# Designing a minibinder against a PPOX class F420-dependent oxidoreductase

The starting design is a 92-residue helical minibinder lying across a PPOX class F420-dependent oxidoreductase from the Terrabacteria group. All structures here are models, and all effects on binding are computed from them rather than measured.

Target sequence: MINLKQFEKQQYMSVETYRKTGEAVRTPVWFIESNGEFLFNTEETSAKVKRIRRNPAVKIAPCDMRGELKGEFISGTARFLSPEETASAKKIYANKYGLMGKLFELMGNSRKSARVFLSVKPDEGIG

Starting binder: SVEEFKSVLREIALENPNSEIFEAYLREGPEGLKDFFRRLARIPNGMGEDDEDDLDEEEREELEDEIERNASIAEDVFEEIEDEVLAKRAAQ

The predicted pose of the binder on its target:
Amino acid sequence: MINLKQFEKQQYMSVETYRKTGEAVRTPVWFIESNGEFLFNTEETSAKVKRIRRNPAVKIAPCDMRGELKGEFISGTARFLSPEETASAKKIYANKYGLMGKLFELMGNSRKSARVFLSVKPDEGIG
Amino acid sequence: SVEEFKSVLREIALENPNSEIFEAYLREGPEGLKDFFRRLARIPNGMGEDDEDDLDEEEREELEDEIERNASIAEDVFEEIEDEVLAKRAAQ
């Protein structure tokens, strides 16, 4: 049984993606839960996005701000959100991260790139 | 703007007197604030160790300058309101 409850009341999750060699790379991200899926956003040009485009099979686990795990990894499949899904996700993100999200937006903008939203659908219990 | 940035910092600290950012200020001063902003810049962007290696020298310098500026502003703001925030912590 996959314990999806471990993500409740958590601010960060580690997303494990894979290099061409198969080597795992873990990256902490902010996330929201929506309809049994776990959504995050990142820069479109990030290495994480390149790895996901090549291999959408990922693992996720709750973690702290430093990436130290607070639970166990579960397997999932990543996909990119449609524009409509992105708009909905942004509203939920704003509610969950509130002032910290606003602080991030105000920190500086010297070289921001376009952002994309992704969904991780757990491989068990969905479908 | 800088004024909006200061306003959000005040709001975070006064509405959340046990916030991670204010605690970093109390515990470690400017170094704690730099560490906090460094981590915050990485997490919302989803940058892992691998992504940091992709930054060129100019990009790394810009990021460090941003962190130092934000930490300096936050230190000044928190020094100004420290007594008020601490009073709110005591009332909880």
């Amino acid at each position: 049984m996959i314990n999806l409850k471990q993500f409740e009341k958590q601010q960060y999750m580690s997303v494990e993606t894979y290099r061409k060699t198969g080597e795992a790379v873990r990256t902490p991200v902010w996330f929201i839960e929506s309809n049994g899926e776990f959504l995050f956003n990142t820069e479109e040009t990030s290495a994480k996005v390149k790895r996901i485009r090549r291999n959408p099979a990922v693992k996720i686990a709750p973690c702290d701000m430093r990436g130290e795990l607070k639970g166990e990894f579960i397997s999932g499949t990543a996909r990119f959100l449609s524009p409509e899904e992105t708009a909905s996700a942004k509203k939920i993100y704003a509610n969950k991260y509130g002032l910290m999200g606003k602080l991030f937006e105000l920190m500086g903008n010297s070289r921001k790139s376009a952002r994309v939203f992704l969904s991780v659908k757990p491989d068990e219990g969905i479908g | 703007s800088v004024e909006e940035f200061k306003s959000v910092l005040r709001e975070i600290a006064l509405e959340n007197p046990n916030s991670e950012i204010f605690e970093a200020y109390l515990r470690e001063g400017p170094e704690g604030l730099k560490d906090f902003f460094r981590r915050l810049a990485r997490i919302p962007n989803g940058m892992g160790e691998d992504d940091e290696d992709d930054l060129d020298e100019e990009e790394r310098e810009e990021l460090e300058d941003e962190i130092e500026r934000n930490a300096s502003i936050a230190e000044d703001v928190f020094e100004e309101i420290e007594d008020e925030v601490l009073a709110k912590r005591a009332a909880q």

Binder helices 1 and 3 cover a hydrophobic patch formed by target Trp30, Met65, Leu99, Met100, Leu103, Phe104, Leu106 and Met107. Helix 5 reaches its edge, and an acidic stretch at helix 4 faces target Arg19, Lys48 and Arg51.

Each step mutates the parent, the best design so far. Mutations are always in the binder, and the partners they contact are always in the target. Because mutations come in groups, explanations are inferences.

## The acidic stretch and its neighbours

Step 1 makes Glu4Ala, Phe5Leu, Arg39Asp and Gly48Asp. In helix 1, Glu4 touches target Leu106, and Phe5 touches Leu103, Leu106 and Met107. Arg39 sits against target Met65 and Arg66, while loop residue Gly48 grazes Thr27. True or false: the variant is predicted to bind less tightly than the parent.

Result: False. It is predicted to bind more tightly and becomes the parent. Asp39 forms a salt bridge with target Arg66, and Asp48 forms one with Arg51 and hydrogen-bonds to Thr27. Better charge matching probably outweighs the sparser packing of Leu5.

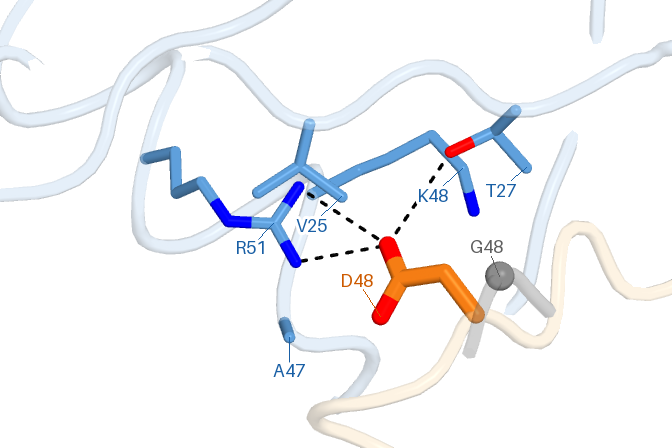
Gly48Asp beside target Val25, Thr27 and Arg51, with the old residue gray, the new one orange and the target blue. These views use one predicted model apiece and draw its polar contacts as dashes; only those that persist from model to model count as bonds in the text.

Step 2 makes Ser1Gly, Asp50Glu and Asp51Ser. Ser1 grazes target Leu106, Asp50 pairs with Arg19 and Arg51, and Asp51 rests on Ser46 and hydrogen-bonds to the Ala47 backbone. Is this bad news for predicted binding?

Result: Yes, very bad, and the parent stays. Glu50 keeps both salt bridges, but Ser51 loses the hydrogen bond, and binder Asp48 lets go of Thr27. This region may need a precise fit as well as charge.

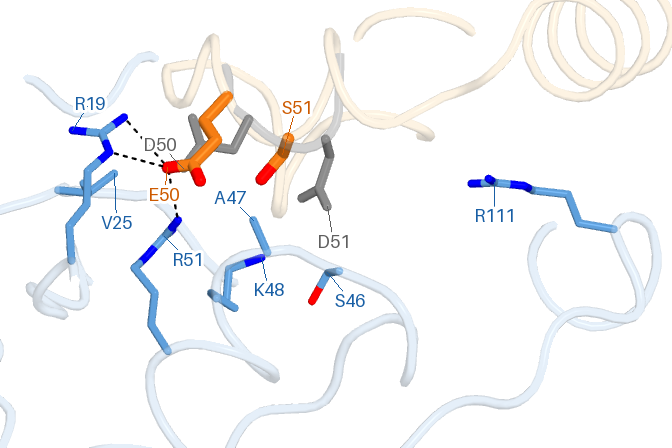
Asp50Glu and Asp51Ser near target Arg19, Ser46, Ala47 and Arg51.

Step 3 makes Leu5Phe, Leu40Asn, Ile43Phe and Leu55Ala. Leu5 and Leu55 make only glancing contacts. In helix 3, Leu40 spans the hydrophobic patch, and Ile43 nestles among target Tyr12, Pro28, Val29, Trp30 and Met65. How would predicted affinity compare with the parent's?

Result: It is lower. Phe5 regains its packing, but Asn40 touches only target Phe104, and Phe43 just brushes Met65. Asparagine is probably too polar for the patch, and phenylalanine too bulky for the pocket.

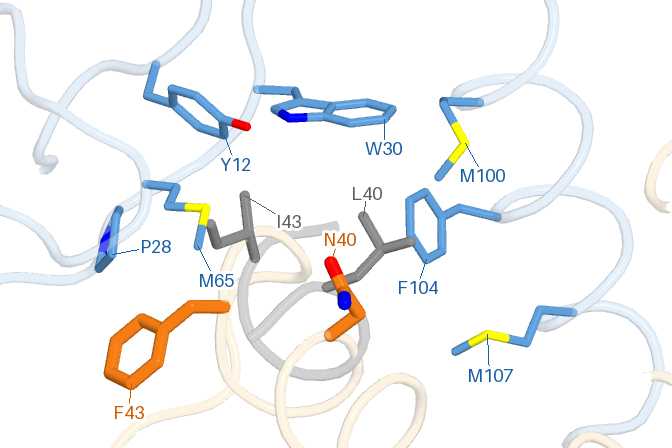
Ile43Phe and Leu40Asn near target Tyr12, Trp30, Met65 and Phe104.

Step 4 makes Phe36Arg, Pro44Leu, Gly46Asp and Met47Ser. Phe36 covers target Met65 and Met100, and Pro44 meets Trp30, Phe104 and Arg115. The Gly46 backbone bonds to target Lys48, which Met47 grazes. Would the variant be expected to bind less well?

Result: Yes, less well. Asp46 gains a salt bridge with target Arg115, and Leu44 packs against Phe104 and Met107. However, Arg36 trades hydrophobic contact for likely repulsion from Arg66, and binder Asp39 loses its salt bridge there.

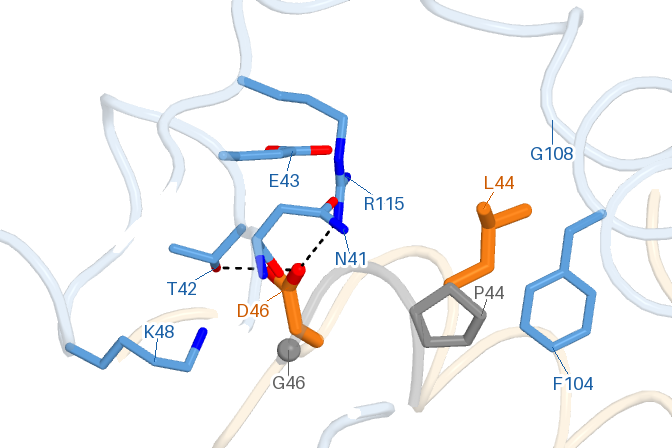
Gly46Asp and Pro44Leu near target Thr42, Lys48, Phe104 and Arg115.

Step 5 makes Leu5Ile, Asp48Glu and Glu49Asp. Leu5 skims target Leu103 and Leu106, Asp48 holds Val25, Thr27 and Arg51, and Glu49 pairs with Arg19. Is the prediction better, worse or a tie?

Result: Worse. Ile5 packs against target Leu106 and Met107, but Glu48 abandons the old partners for Lys48, and Asp49 has no stable contact. The charges are unchanged, so side-chain length may matter.

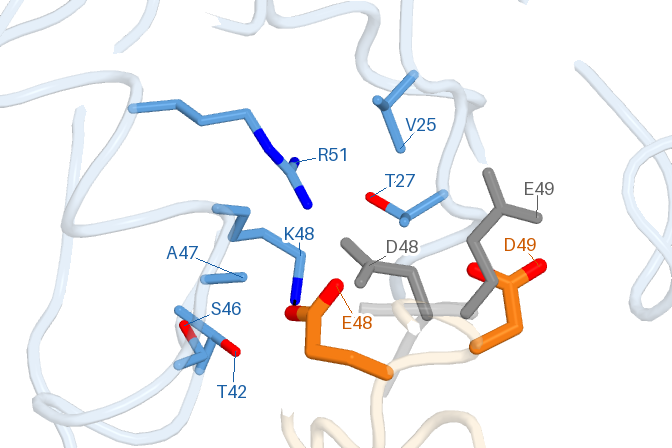
Asp48Glu and Glu49Asp near target Thr27, Lys48 and Arg51.

Step 6 makes Gly46Asp, Met47Tyr, Asp48Gly and Glu49Pro. The old residues respectively bond to target Lys48, graze Thr27 and Lys48, pair with Arg51 and pair with Arg19. Does the variant lose predicted affinity?

Result: Yes, so the step 1 design remains the parent. Asp46 takes over target Arg51, but Tyr47 finds no partner, and Gly48 and Pro49 merely brush Arg19. One new salt bridge apparently cannot replace the old network.

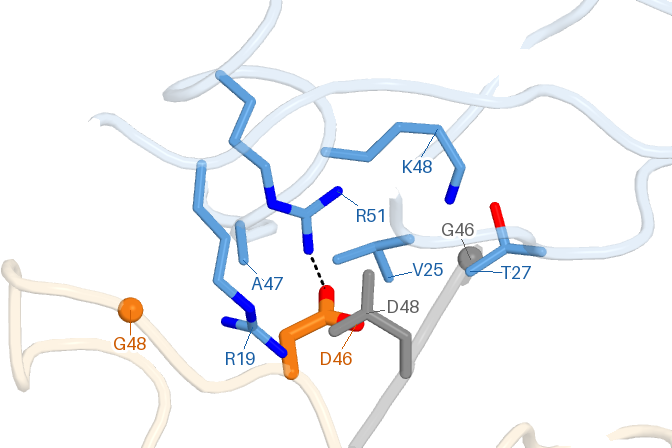
Gly46Asp and Asp48Gly near target Arg19, Thr27 and Arg51, with the old binder overlaid on the new pose.

## The hydrophobic patch

Step 7 makes Val8Thr, Leu40Met and Pro44Gly. Val8 touches target Lys102, Leu103 and Leu106. Leu40 covers Trp30, Met65, Met100, Leu103 and Met107, while Pro44 rests on Trp30 and Phe104. True or false: predicted binding is weaker than the parent's.

Result: False. It is predicted to be much tighter, and this becomes the parent. Thr8 and Met40 keep the old contacts, and Met40 adds target Phe104. Gly44 retains a backbone hydrogen bond to Arg115. Removing the proline ring may give flexible methionine room to settle.

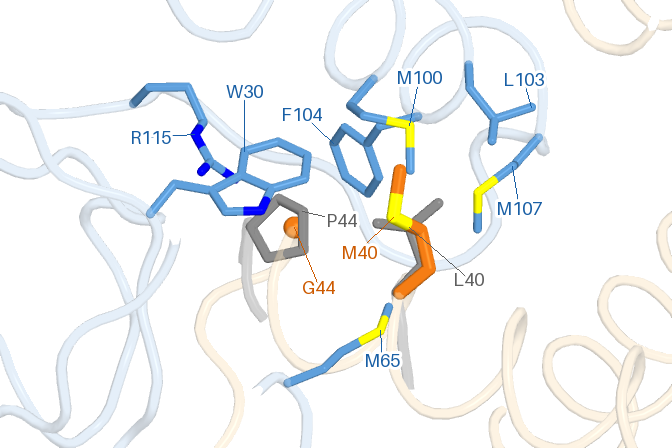
Leu40Met and Pro44Gly near target Trp30, Met100, Phe104 and Arg115.

Step 8 makes Ser1Glu, Ile43Val and Asp51Gln. Ser1 grazes target Leu106, Ile43 fills the pocket beside Trp30, and Asp51 contacts Ser46 and Ala47. Is this bad news for modelled binding?

Result: Yes, very bad. Val43 keeps the same neighbours, and Gln51 still bonds to the target Ala47 backbone, so the contacts do not explain the drop. A less full pocket or the lost charge could contribute.

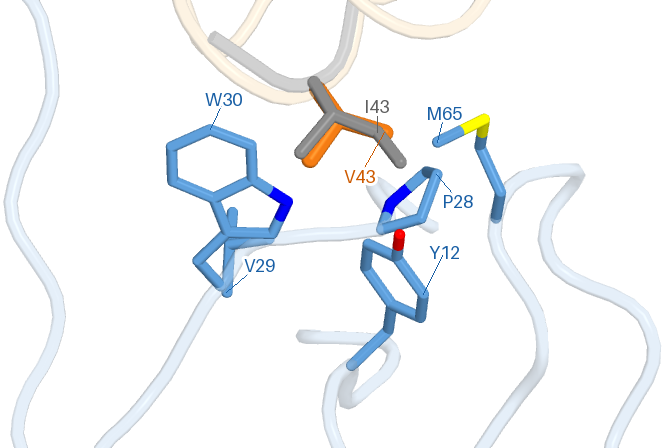
Ile43Val among target Tyr12, Pro28, Val29, Trp30 and Met65.

Step 9 makes Ser1Ala, Ile12Leu, Phe37Pro and Leu55Asp. Ser1 grazes target Leu106, Ile12 touches Leu99 and Leu103, Phe37 touches Leu103 and Met107, and Leu55 meets Arg111. How would predicted affinity compare?

Result: It is far lower, and the model finds no reliable placement for the binder. Proline, which lacks a backbone NH, may disrupt helix 3.

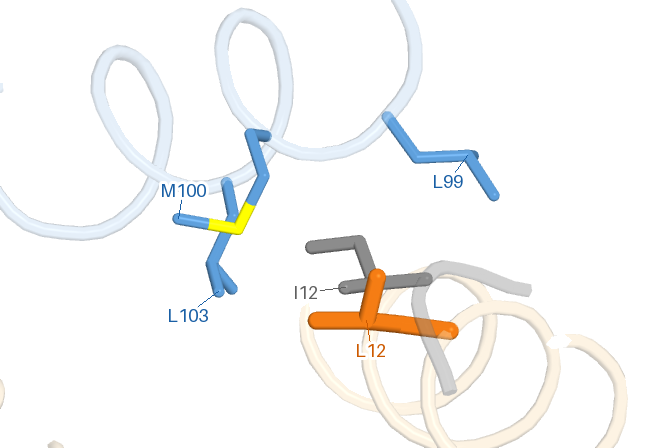
Ile12Leu near target Leu99, Met100 and Leu103.

Step 10 makes Glu15Ile, Phe36Ile, Asp50Glu and Leu63Ser. Glu15 has no stable partner, Phe36 covers target Met65 and Met100, Asp50 bridges Arg19 and Arg51, and Leu63 grazes Ser110. Would the variant be expected to bind less well?

Result: Yes, much less well. Glu50 keeps its salt bridges, but Ile36 only skims target Met65, Ile15 adds little and Ser63 loses contact. Isoleucine may lack the reach of the aromatic ring.

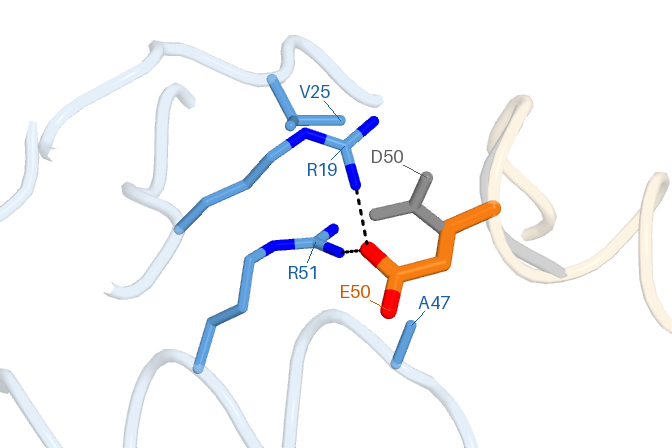
Asp50Glu near target Arg19, Ala47 and Arg51.

## The tip of helix 3 and its surroundings

Step 11 makes Ala4Val, Gly46Ala and Asn70Asp. Ala4 touches target Leu106, the Gly46 backbone bonds to Lys48, and Asn70 in helix 5 bonds to the Met107 backbone. Is the prediction better, worse or a tie?

Result: Better, and this becomes the parent. Val4 stays on target Leu106, Ala46 adds packing against Thr42, and Asp70 bonds to the Gly108 backbone. Binder Asn45 gains hydrogen bonds to the backbone of target Asn109 and Arg111, which may secure that loop.

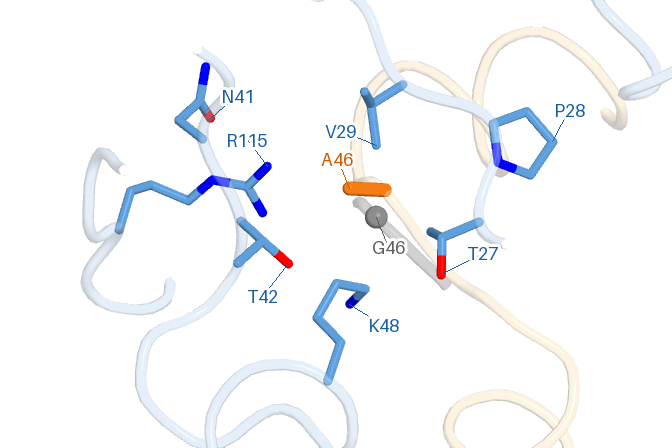
Gly46Ala near target Thr42, Lys48 and Arg115.

Step 12 makes Phe37Lys, Asn45Ser and Glu66Asp. Phe37 touches target Met107, Asn45 holds Phe104, Asn109, Arg111 and Arg115, and Glu66 lies on Gly108 and Asn109. Does the variant lose predicted affinity?

Result: Yes, a great deal. Lys37 and Asp66 each find a hydrogen bond, but Ser45 makes only glancing contacts, and binder Met40 leaves target Trp30 and Met100. Serine probably cannot reproduce the amide's network.

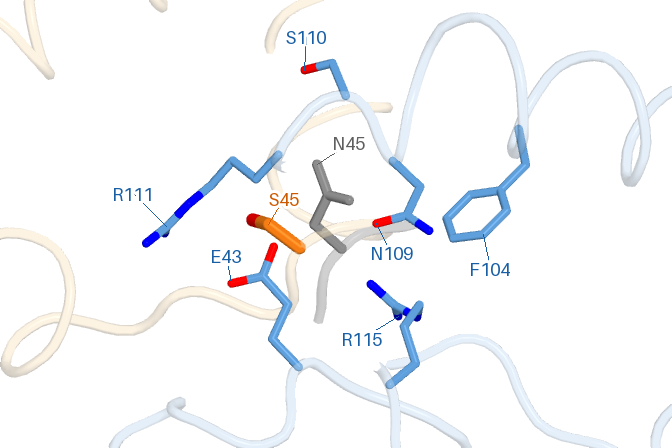
Asn45Ser near target Phe104, Asn109, Arg111 and Arg115.

Step 13 makes Glu11Met, Phe36Gln, Ala41Tyr and Leu63Glu. Glu11 touches target Leu99, Phe36 covers Met65 and Met100, Ala41 skims the patch's edge, and Leu63 contacts Asn109. True or false: predicted binding is weaker than the parent's.

Result: True, far weaker. Tyr41 reaches target Met107 and Gly108, but Gln36 and Glu63 lose contact, and binder Met40 again leaves Trp30 and Met100. Packing at the edge seems a poor trade for packing at the centre.

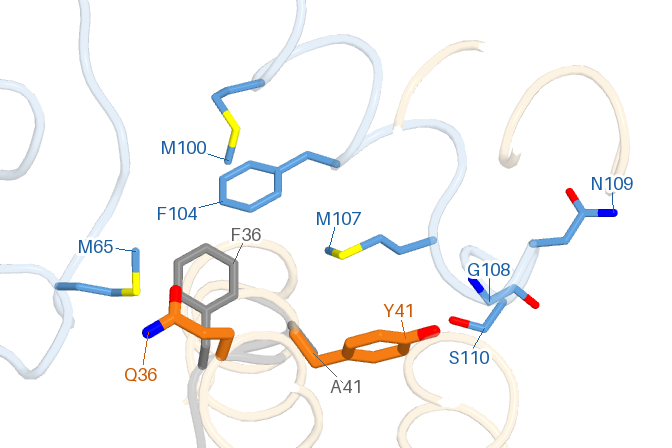
Ala41Tyr and Phe36Gln near target Met65, Met100, Met107 and Gly108.

Step 14 makes Ser1Trp, Glu49Met and Asp50Val. Ser1 grazes target Leu106, both acids pair with Arg19, and Asp50 also pairs with Arg51. Is this bad news for predicted binding?

Result: Yes, very bad. Trp1 and Met49 have no stable partners, and Val50 makes only slight contact. Binder Asp51 picks up target Arg19, but Asn45 loses its bonds to Asn109 and Arg111. Nonpolar side chains likely suit this basic surface poorly.

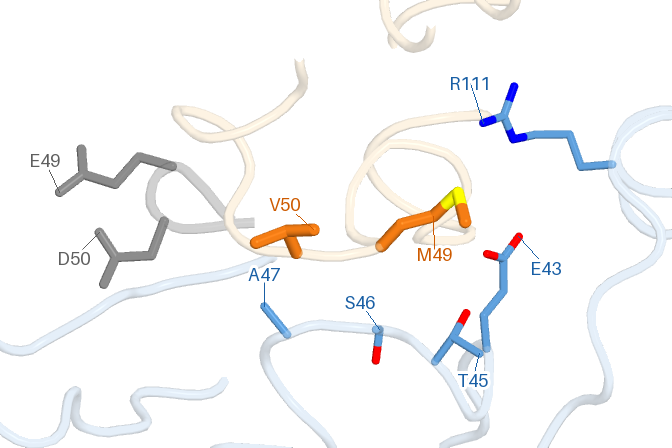
Asp50Val and Glu49Met near target Ser46, Ala47 and Arg111, with the old binder overlaid on the new pose.

Step 15 makes Ile43Val, Gly44Pro and Ala46Gly. Ile43 fills its pocket, Gly44 bonds to target Arg115, and Ala46 contacts Thr42 and Lys48. How would predicted affinity compare?

Result: It is far lower. Pro44 packs against target Trp30 and Phe104, but Val43 loses Trp30, Gly46 loses Thr42, and binder Asn45 releases Asn109 and Arg111. Undoing parts of two earlier gains may unseat the helix tip.

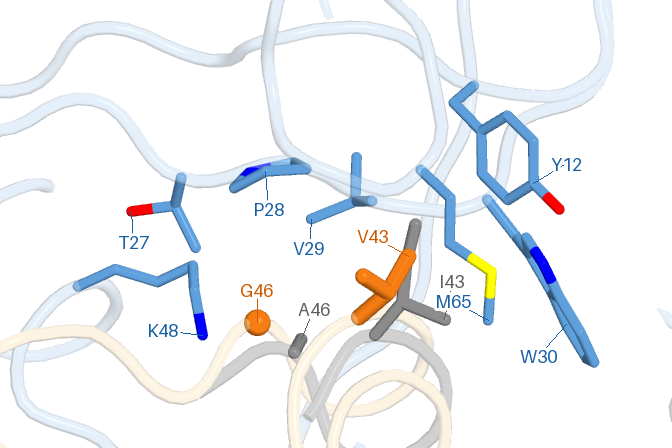
Ile43Val and Ala46Gly near target Tyr12, Trp30, Lys48 and Met65.

Step 16 makes Met40His, Ile43Val and Asn45Ile. Met40 spans the patch, Ile43 sits between target Tyr12, Trp30 and Met65, and Asn45 bonds to Asn109, Arg111 and Arg115. Would the variant be expected to bind less well?

Result: Yes, much less well. His40 retains only target Met65, which Val43 loses. Ile45 bonds to Thr42 through its backbone, but its side chain cannot hydrogen-bond. Both central packing and loop anchoring appear to suffer.

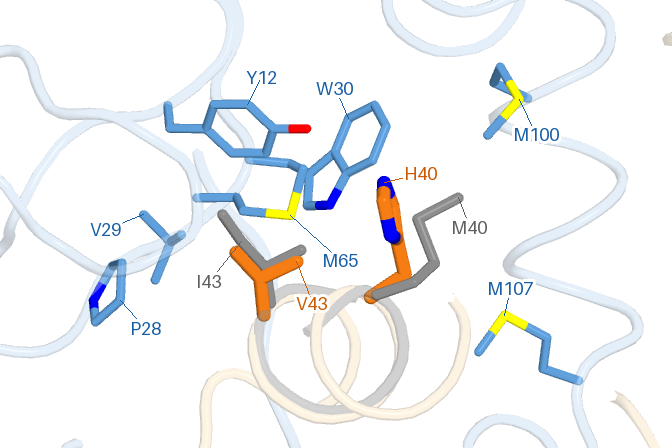
Met40His and Ile43Val near target Trp30, Met65, Met100 and Met107.

## The rim of the interface

Step 17 makes Thr8Phe, Glu11Asp, Asp39Phe and Ile67Leu. Thr8 touches target Lys102, Leu103 and Leu106, Glu11 touches Leu99, Asp39 pairs with Arg66, and Ile67 grazes Asn109. Is the prediction better, worse or a tie?

Result: Worse. Phe8 reaches target Leu99, but binder Asp11 and Ile12 both lose it, suggesting crowding. Phe39 keeps its packing but forfeits the salt bridge.

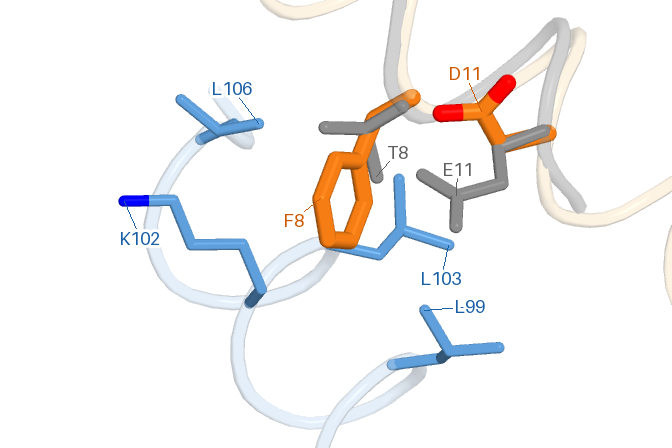
Thr8Phe and Glu11Asp near target Leu99, Lys102, Leu103 and Leu106.

Step 18 makes Phe37Glu, Asp50Asn, Asp51Asn and Glu66Lys. Phe37 touches target Met107, the aspartates engage Arg19, Ala47, Lys48 and Arg51, and Glu66 lies on Gly108 and Asn109. Does the variant lose predicted affinity?

Result: Yes, heavily, and the binder shifts position. Lys66 bonds to the backbone of target Leu106 and Met107, but neither asparagine has a stable contact. Since asparagine resembles aspartate in size, the missing charge is a likely cause.

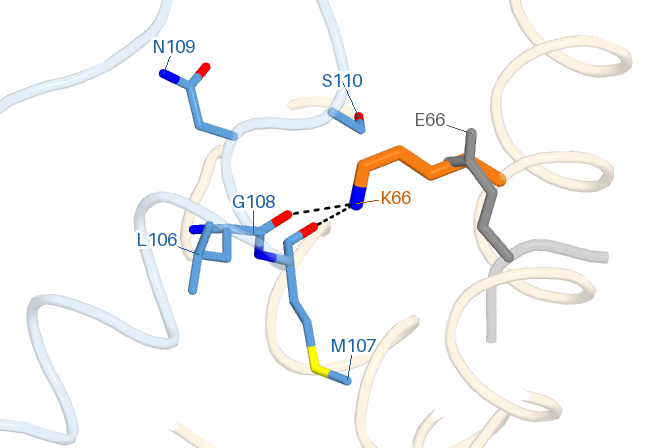
Glu66Lys near target Leu106, Met107 and Ser110.

Step 19 makes Glu11Met, Asn45Asp and Glu66Leu. Glu11 touches target Leu99, Asn45 bonds to the backbone of Asn109 and Arg111, and Glu66 lies on Gly108 and Asn109. True or false: predicted binding is weaker than the parent's.

Result: True, far weaker. Asp45 turns to target Thr42, Glu43 and Lys48, displacing the contacts of binder Ala46, while Leu66 only brushes Ser110. Aspartate lacks the amide NH2 that probably helps hold the loop.

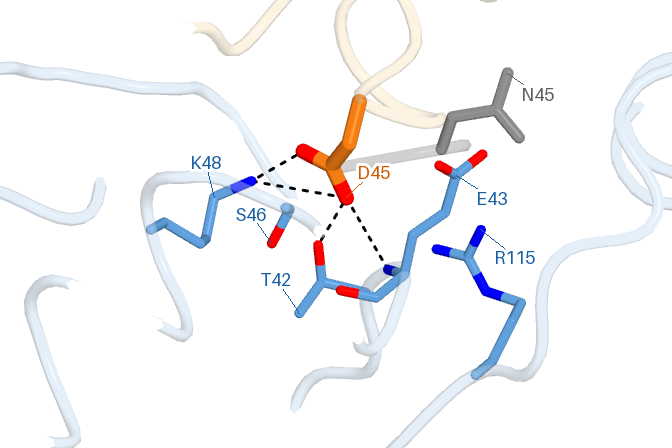
Asn45Asp near target Thr42, Glu43 and Lys48, with the old binder overlaid on the new pose.

## What the target wants

The best design is the one from step 11, which also carries the mutations of steps 1 and 7. It is predicted to bind far better than the start, with a confidently modelled interface.

Final binder: SVEVLKSTLREIALENPNSEIFEAYLREGPEGLKDFFRDMARIGNAMDEDDEDDLDEEEREELEDEIERDASIAEDVFEEIEDEVLAKRAAQ

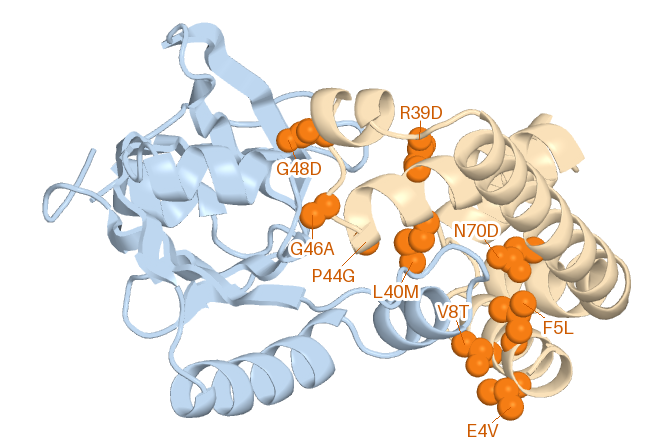
The final complex, with the target pale blue, the binder pale orange and side chains that differ from the start as orange spheres.

No mutation is tested alone, so these preferences are inferred from combinations. The predictions favor a hydrophobic centre on binder helix 3: Phe36 and Phe37 on the target's methionines, Met40 across the patch, and Ile43, rather than valine or phenylalanine, in the pocket beside Trp30. Helix 1 supports this with modestly sized Val4, Leu5, Thr8 and Ile12.

At the tip of helix 3, they favor small Gly44 and Ala46 flanking Asn45, whose amide appears to anchor the target loop at Asn109 and Arg111. Binder Leu63, Glu66 and Asp70 hold that loop's edge. Around the centre, they favor acids of the right length: Asp39 for target Arg66, and Asp48, Glu49, Asp50 and Asp51 for Arg19, Lys48 and Arg51.

The predictions argue against polar residues at binder positions 36, 37 and 40, proline at 37 or 44, replacing Asn45, and neutralizing or resizing the acids that face the target's basic surface.